# Nanobody replacements against 40S ribosomal protein S12

The target was 40S ribosomal protein S12 from Sar: MAEDAPAAAPVATEEVAPAAAATTTEVGKEEVITHLDALKVVLRKSAAINGLRRGLHETAKVLDNGTARLCLLAADCDNPEYVKLIKALCGTKVALLEIESREVLGQWCGLTKFNEEGEVRKAVKTSVAAITDFGEDSKELAILLAHVKKASA

The starting nanobody, numbered sequentially along its chain, was: EVQLVESGGGVVQPGGSLRLSCAASGFTFSDYAMSWVRQAPGKGPEWVSSISRSGRIPLYADSVKGRFTISRDNSKNTLYLQMNSLRPEDTALYYCAKEGPGLLSYDYSSQGTLVTVSS

Co-folded model of the target and the binder:
Amino acid sequence: MAEDAPAAAPVATEEVAPAAAATTTEVGKEEVITHLDALKVVLRKSAAINGLRRGLHETAKVLDNGTARLCLLAADCDNPEYVKLIKALCGTKVALLEIESREVLGQWCGLTKFNEEGEVRKAVKTSVAAITDFGEDSKELAILLAHVKKASA
Amino acid sequence: EVQLVESGGGVVQPGGSLRLSCAASGFTFSDYAMSWVRQAPGKGPEWVSSISRSGRIPLYADSVKGRFTISRDNSKNTLYLQMNSLRPEDTALYYCAKEGPGLLSYDYSSQGTLVTVSS
């Protein structure tokens, strides 16, 4: 009685039914979420030391004179001439991060004070911003910078 | 004039260690983040590690994380890279770099120091 099942071979079409009850998979998009959380903190710290520029004129100025460290652009900017200009000014030397909307970018860039002097002010929409000084070192700054450096490698 | 002079390269077997140094002059060292960048034969430059102005935030490429340690001594205007558990793929010319205002711009030394890892 030759019961040698030939374990040879079959290619490919073994449709394994999903028999595993173990769940181990998490959602994989944390890299983007982590960078957004870090960026919000970095923007707040930069604004506190006057290291943040908002709007086309001030952003273009600091990009053109070489003092910008990082540039932010709203994805819903409806002026293609702005987008083209900002991308050209960033070139290969200044990283450009895209933010969901002008409203979100304005909110992240518009907080000026809290607690001691009063309150959070309502943010103004903005299409573009640049950081010229990150301020104090922080864990959030490290997370943001690691992402930028890895993406350029 | 910015001057960066590296030292400490050499030939080492896989698993070995080397410590690179970079002496800086011609600028206020403590005002700038510093980086190590390497270039293997026939390849483009590869960012290895960076460190913030104060020395408090080290950053590493995934390929070297856990094996390399960047540090700086602002009183001596010197940048360091401790390289442990070296692998043949770490073979390259290593450059010290002063970061420019843009996060992706660098002022490099002209020389570099050669690290060769071979069995």

All structures and all shifts in binding came from computation, not from experiment.

## Alanine in place of Leu103

The binder's Leu103 nestled among target residues Arg69, Leu70, Phe134, Leu145 and Val148, with backbone hydrogen bonds to Arg69 and Lys149. The alanine variant ranked lower than the starting design, which served as the reference. It could not be placed reliably on the target, probably because a methyl group left this largely hydrophobic pocket underfilled.

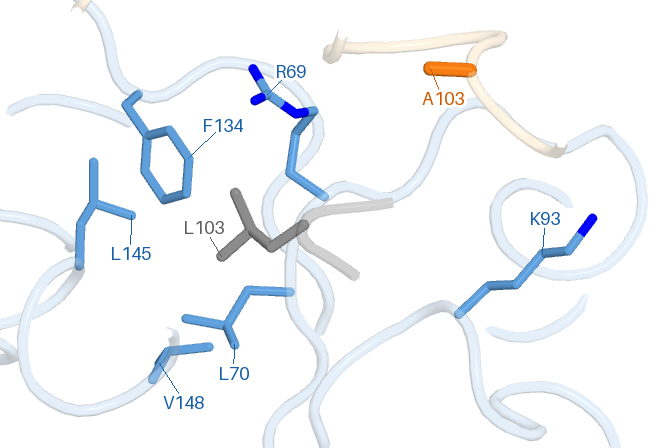
Alanine (orange) in place of Leu103 (gray), overlaid on the reference pose, with target residues including Leu70, Phe134 and Leu145 in blue. In every panel, a dashed line is a polar contact in that particular model; the text goes by what most predictions agree on, which may be fewer bonds.

## Asparagine in place of Leu104

The neighboring Leu104 lay against the target's Lys93, Val94, Ala95 and Ser152, and shared a backbone hydrogen bond with Lys93. With asparagine, predicted binding was weaker. No dependable arrangement emerged; a polar amide was presumably a poor substitute for leucine's nonpolar surface.

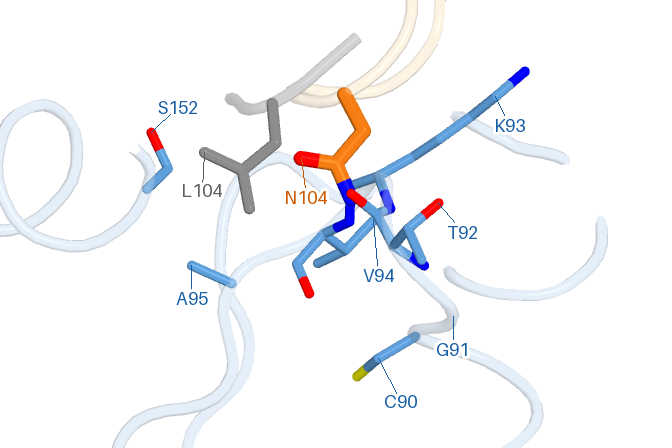
Asparagine in place of Leu104, superimposed on the reference pose near target Lys93, Val94, Ala95 and Ser152.

## Serine in place of Leu59

Leu59 of the binder covered Ala142, Leu145 and Ala146 on a target helix. Serine underperformed in silico. Its contacts were uncertain, but a small hydroxyl side chain would likely cover this nonpolar patch poorly.

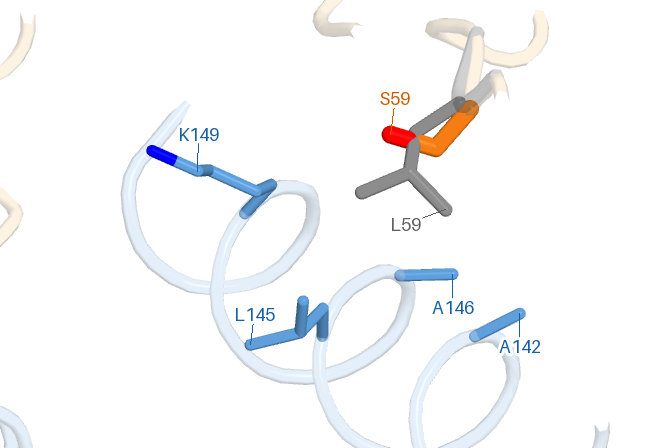
Serine in place of Leu59, overlaid on the reference pose beside target Ala142, Leu145 and Ala146.

## Lysine in place of Arg56

The binder's Arg56 only grazed the target's Asp137. The calculation disfavored lysine and gave no trustworthy placement. The positive charge was retained, and so faint an original contact did not explain the loss.

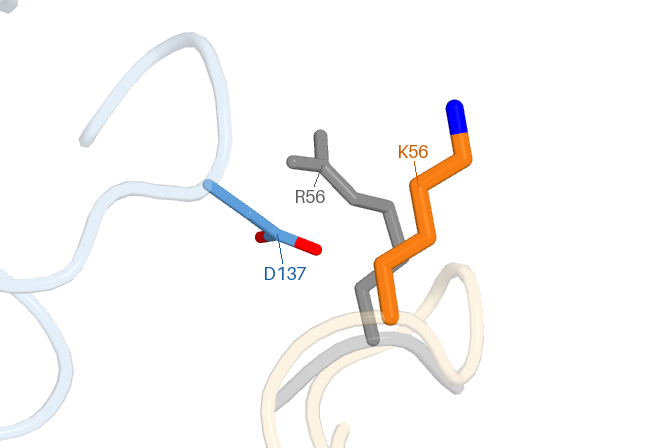
Lysine in place of Arg56, with target Asp137.

## Threonine in place of Arg53

Arg53, in the nanobody's second binding loop, had no persistent contact with the target. The threonine variant ranked lower. Its position on the target was unresolved, and the contacts offered no explanation.

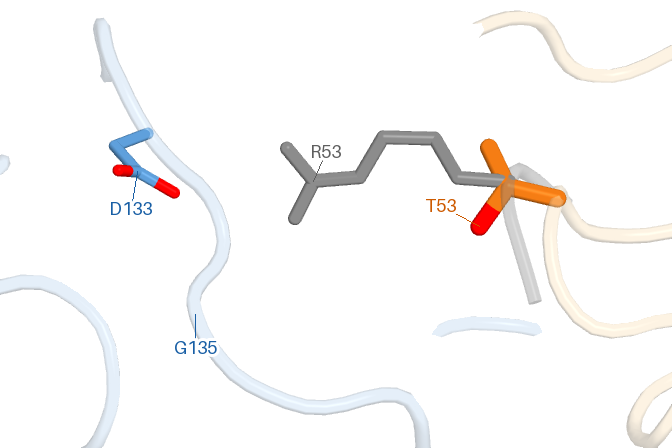
Threonine in place of Arg53, with target Asp133 and Gly135.

## Isoleucine in place of Leu103

Leu103 occupied the pocket lined by the target's Leu70, Phe134, Leu145 and Val148. Replacing it with isoleucine was expected to reduce affinity. The complex was poorly defined, but since the two residues are equal in size and both hydrophobic, shape probably mattered: isoleucine branches closer to the backbone.

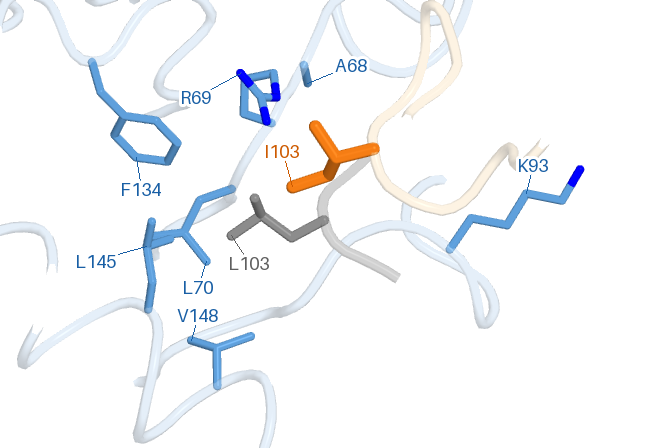
Isoleucine in place of Leu103, set on the reference pose among target Arg69, Leu70, Phe134, Leu145 and Val148.

## Lysine in place of Arg53

This replacement returned to the binder's Arg53, which lacked a stable partner on the target. Lysine outperformed arginine in silico, and the variant became the reference. Lys53 made no lasting contact either, so direct interactions did not account for the gain.

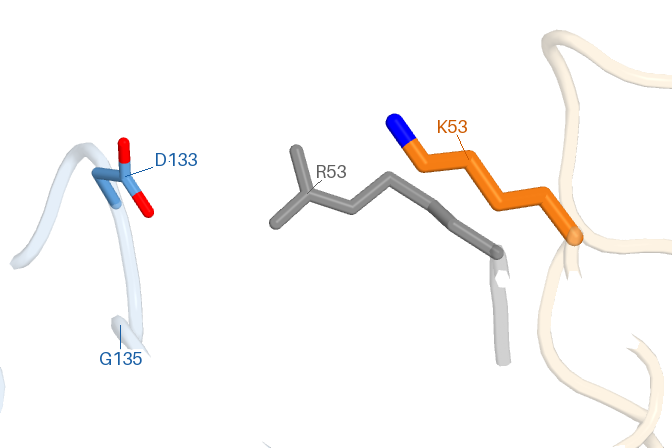
Lysine in place of Arg53, with target Asp133 and Gly135.

## Threonine in place of Ser54

The binder's Ser54 brushed the target's Asp137. Predicted binding was essentially unchanged with threonine, which was not kept. Thr54 touched Asp137 just as lightly, while the binder shifted and lost a salt bridge that its Arg56 made to Asp137 in the current reference. That bridge was apparently dispensable in the shifted arrangement.

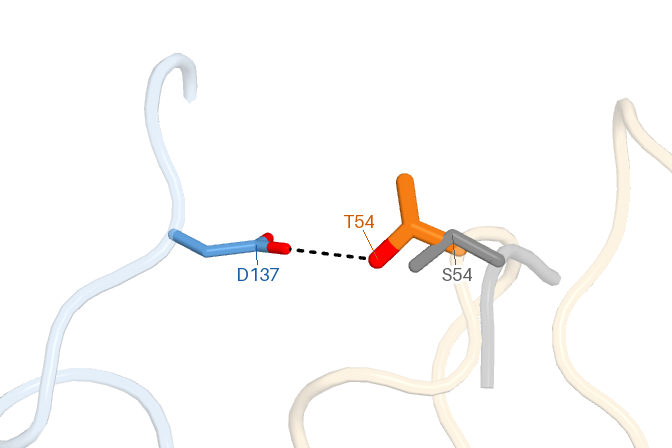
Threonine in place of Ser54, with target Asp137.

## Aspartate in place of Pro101

Pro101, in the third binding loop, formed a hydrogen bond through its backbone to the target's Arg69. Aspartate was strongly disfavored by the calculation. No reliable complex resulted; proline's rigid ring may have held the loop in shape, or the added charge may have been poorly accommodated.

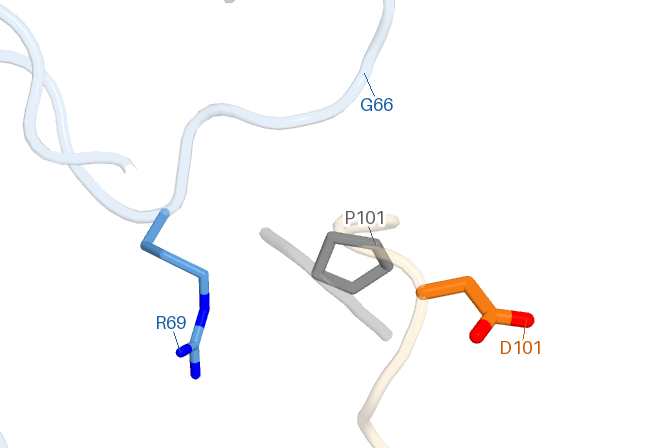
Aspartate in place of Pro101, overlaid on the reference pose near target Gly66 and Arg69.

## Isoleucine in place of Leu59

Leu59 rested on the target helix at Ala142, Leu145 and Ala146. Isoleucine was expected to enhance affinity and joined Lys53 in the reference. It touched the same three residues. Together with the serine result, this suggested that the patch suited a sizable hydrophobic group, with isoleucine's branching perhaps fitting more snugly.

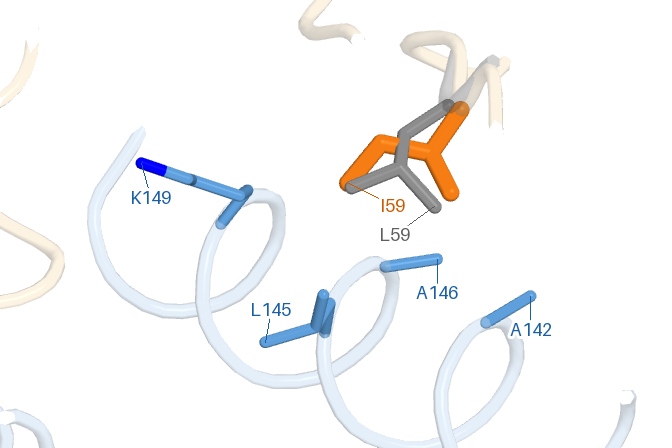
Isoleucine in place of Leu59, with target Ala142, Leu145 and Ala146.

## Phenylalanine in place of Ser105

The binder's Ser105 sat against the target's Lys93, their backbones joined by a hydrogen bond. The phenylalanine variant ranked far lower. Its binding geometry was uncertain, possibly because the large ring disturbed this close backbone pairing.

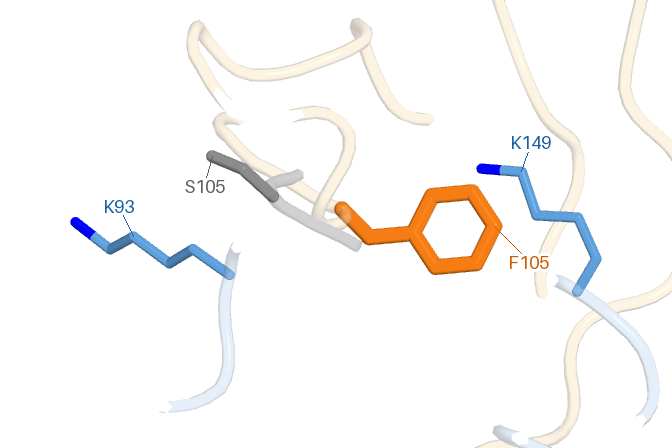
Phenylalanine in place of Ser105, superimposed on the reference pose near target Lys93 and Lys149.

## Lysine in place of Leu104

In the reference, Leu104 contacted the target's Lys93, Ala95 and Ser152 and retained its backbone bond to Lys93. Lysine made predicted binding much weaker, leaving no convincing placement. A positive charge beside the target's Lys93 was likely unwelcome, and both this and the asparagine variant pointed to a need for nonpolar packing.

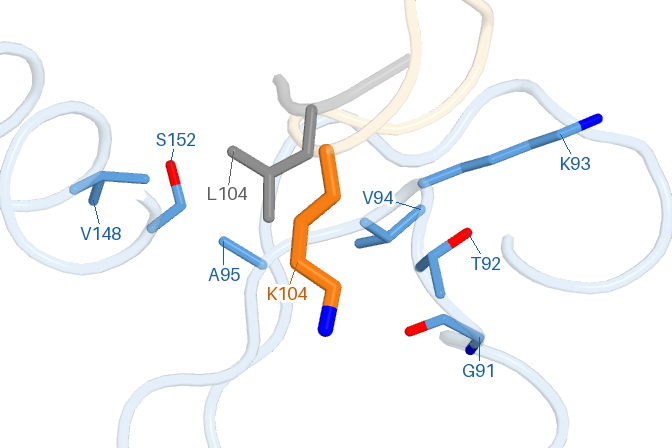
Lysine in place of Leu104, set on the reference pose near target Lys93, Ala95 and Ser152.

## Aspartate in place of Ser105

Ser105 met the target's Lys93 through packing and a backbone hydrogen bond. The calculation favored aspartate, which was carried forward with Lys53 and Ile59. Asp105 preserved both interactions and added a salt bridge to Lys93, the probable source of the gain. Elsewhere, the binder's Lys65 no longer lay close to the target's Lys150, which may have eased repulsion.

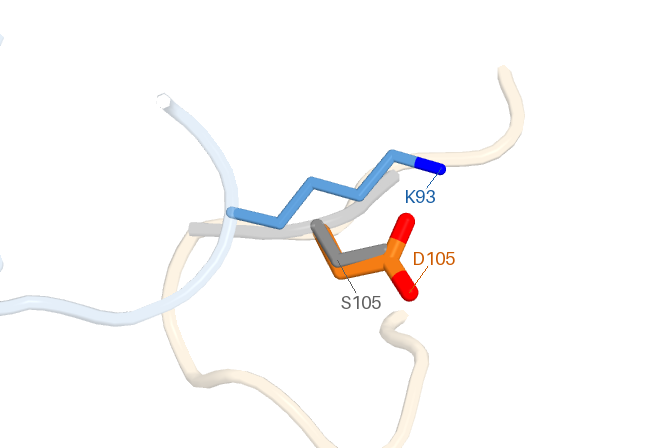
Aspartate in place of Ser105, with target Lys93.

## Histidine in place of Tyr106

Tyr106 of the binder was hydrogen-bonded to the target's Lys149. Histidine underperformed in silico. It kept that bond, but the salt bridge between binder Arg56 and target Asp137 disappeared, so the cost may have arisen indirectly, elsewhere in the interface.

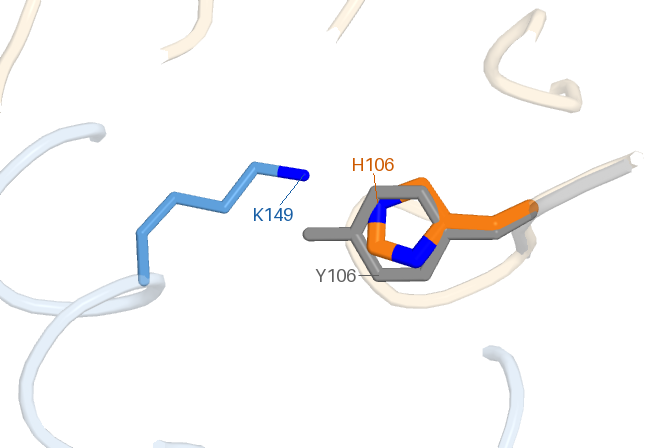
Histidine in place of Tyr106, with target Lys149.

## Tyrosine in place of Gly102

The binder's Gly102 made only glancing contact with target residues Ala68, Arg69, Lys93 and Val94. Tyrosine was expected to reduce affinity sharply. The variant could not be positioned with confidence, suggesting that the loop needed glycine's small size or backbone freedom.

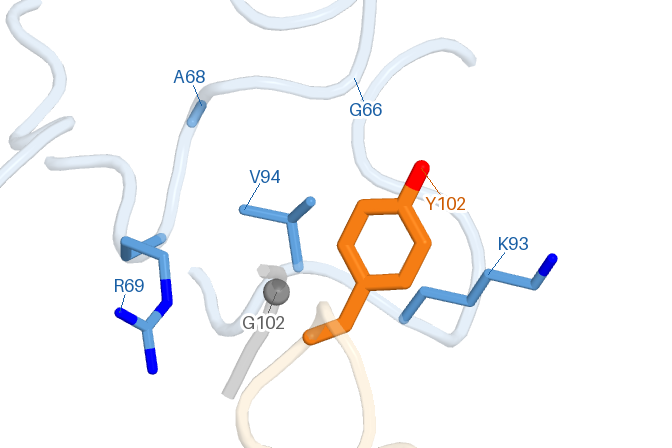
Tyrosine in place of Gly102, with target Ala68, Arg69, Lys93 and Val94.

## Glutamate in place of Gly102

The same glycine, skimming the target near Ala68 and Val94, was next replaced by glutamate. This variant ranked far below the reference. Glu102 pressed against the target's Gly66, Lys93 and Val94, but binder Leu103 lost contact with target Val148, binder Asp105 lost its backbone bond to target Lys93, and binder Asp62 stopped packing against target Lys150. Making room for a side chain seemed to unseat more valuable interactions.

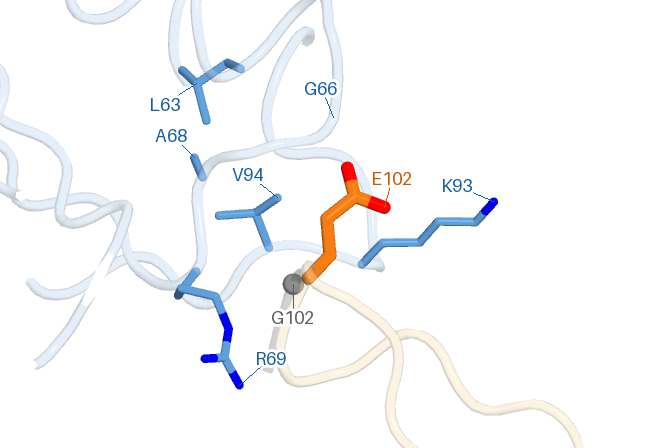
Glutamate in place of Gly102, with target Gly66, Lys93 and Val94.

## Lysine in place of Asp105

Asp105 held the target's Lys93 by a salt bridge, packing and a backbone hydrogen bond. With lysine, predicted binding was far weaker. The new contacts could not be established, but reversing the charge plausibly turned attraction into repulsion.

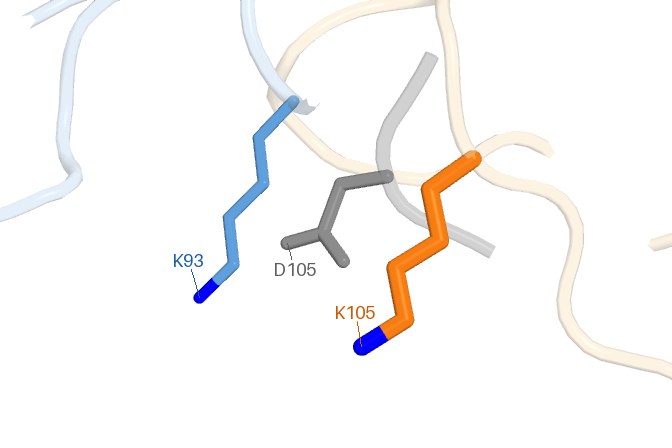
Lysine in place of Asp105, with target Lys93.

## Tyrosine in place of Leu103

Leu103 still filled the space among the target's Arg69, Leu70, Phe134, Leu145 and Val148. Tyrosine was heavily disfavored by the calculation, and no well-defined complex emerged. Its hydroxyl-bearing ring was probably too large and polar for a pocket that had also preferred leucine to alanine and isoleucine.

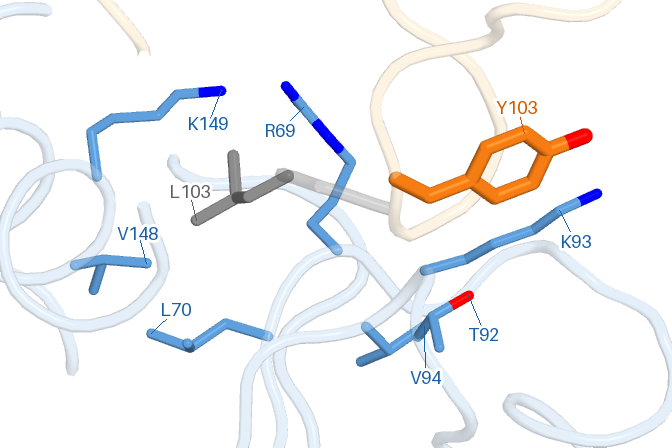
Tyrosine in place of Leu103, overlaid on the reference pose near target Arg69, Leu70, Val148 and Lys149.

## The final design

The best design carried lysine in place of Arg53, isoleucine in place of Leu59 and aspartate in place of Ser105. It ranked far higher than the starting nanobody, and its interface was predicted with moderate confidence.

Its sequence was: EVQLVESGGGVVQPGGSLRLSCAASGFTFSDYAMSWVRQAPGKGPEWVSSISKSGRIPIYADSVKGRFTISRDNSKNTLYLQMNSLRPEDTALYYCAKEGPGLLDYDYSSQGTLVTVSS

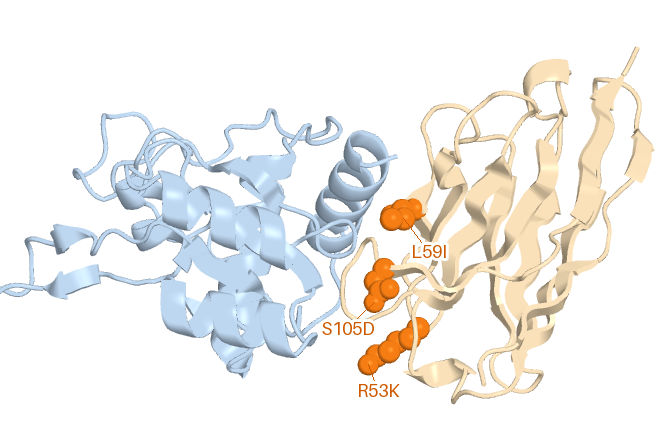
The whole final complex, with the target pale blue, the binder pale orange, and the side chains of binder Lys53, Ile59 and Asp105 as orange spheres.

## What this target wanted from a binder

The predictions favored a closely fitted third binding loop, with backbone hydrogen bonds to the target's Arg69 and Lys93. Among the residues tried, that meant proline at binder position 101, glycine at 102, leucine at 103 for the hydrophobic pocket, and another leucine at 104. Position 105 did best with a short acidic side chain facing target Lys93, and 106 with tyrosine beside target Lys149.

Against the target helix bearing Ala142, Leu145 and Ala146, the calculation favored a branched hydrophobic residue at binder position 59, with isoleucine ahead of leucine. The binder's Trp47 and Ile57 added packing, while its Asp62 and Glu99 formed salt bridges with target Lys150 and Lys149, respectively, though none of these binder residues was varied. Arginine was preferred at 56, where it ultimately paired with target Asp137, and lysine at 53 for reasons the contacts did not reveal.

The predictions argued against resizing or reshaping Leu103, putting polar residues at 59 or 104, introducing aspartate at 101, adding bulk at 102, and placing a large aromatic or positive side chain at 105.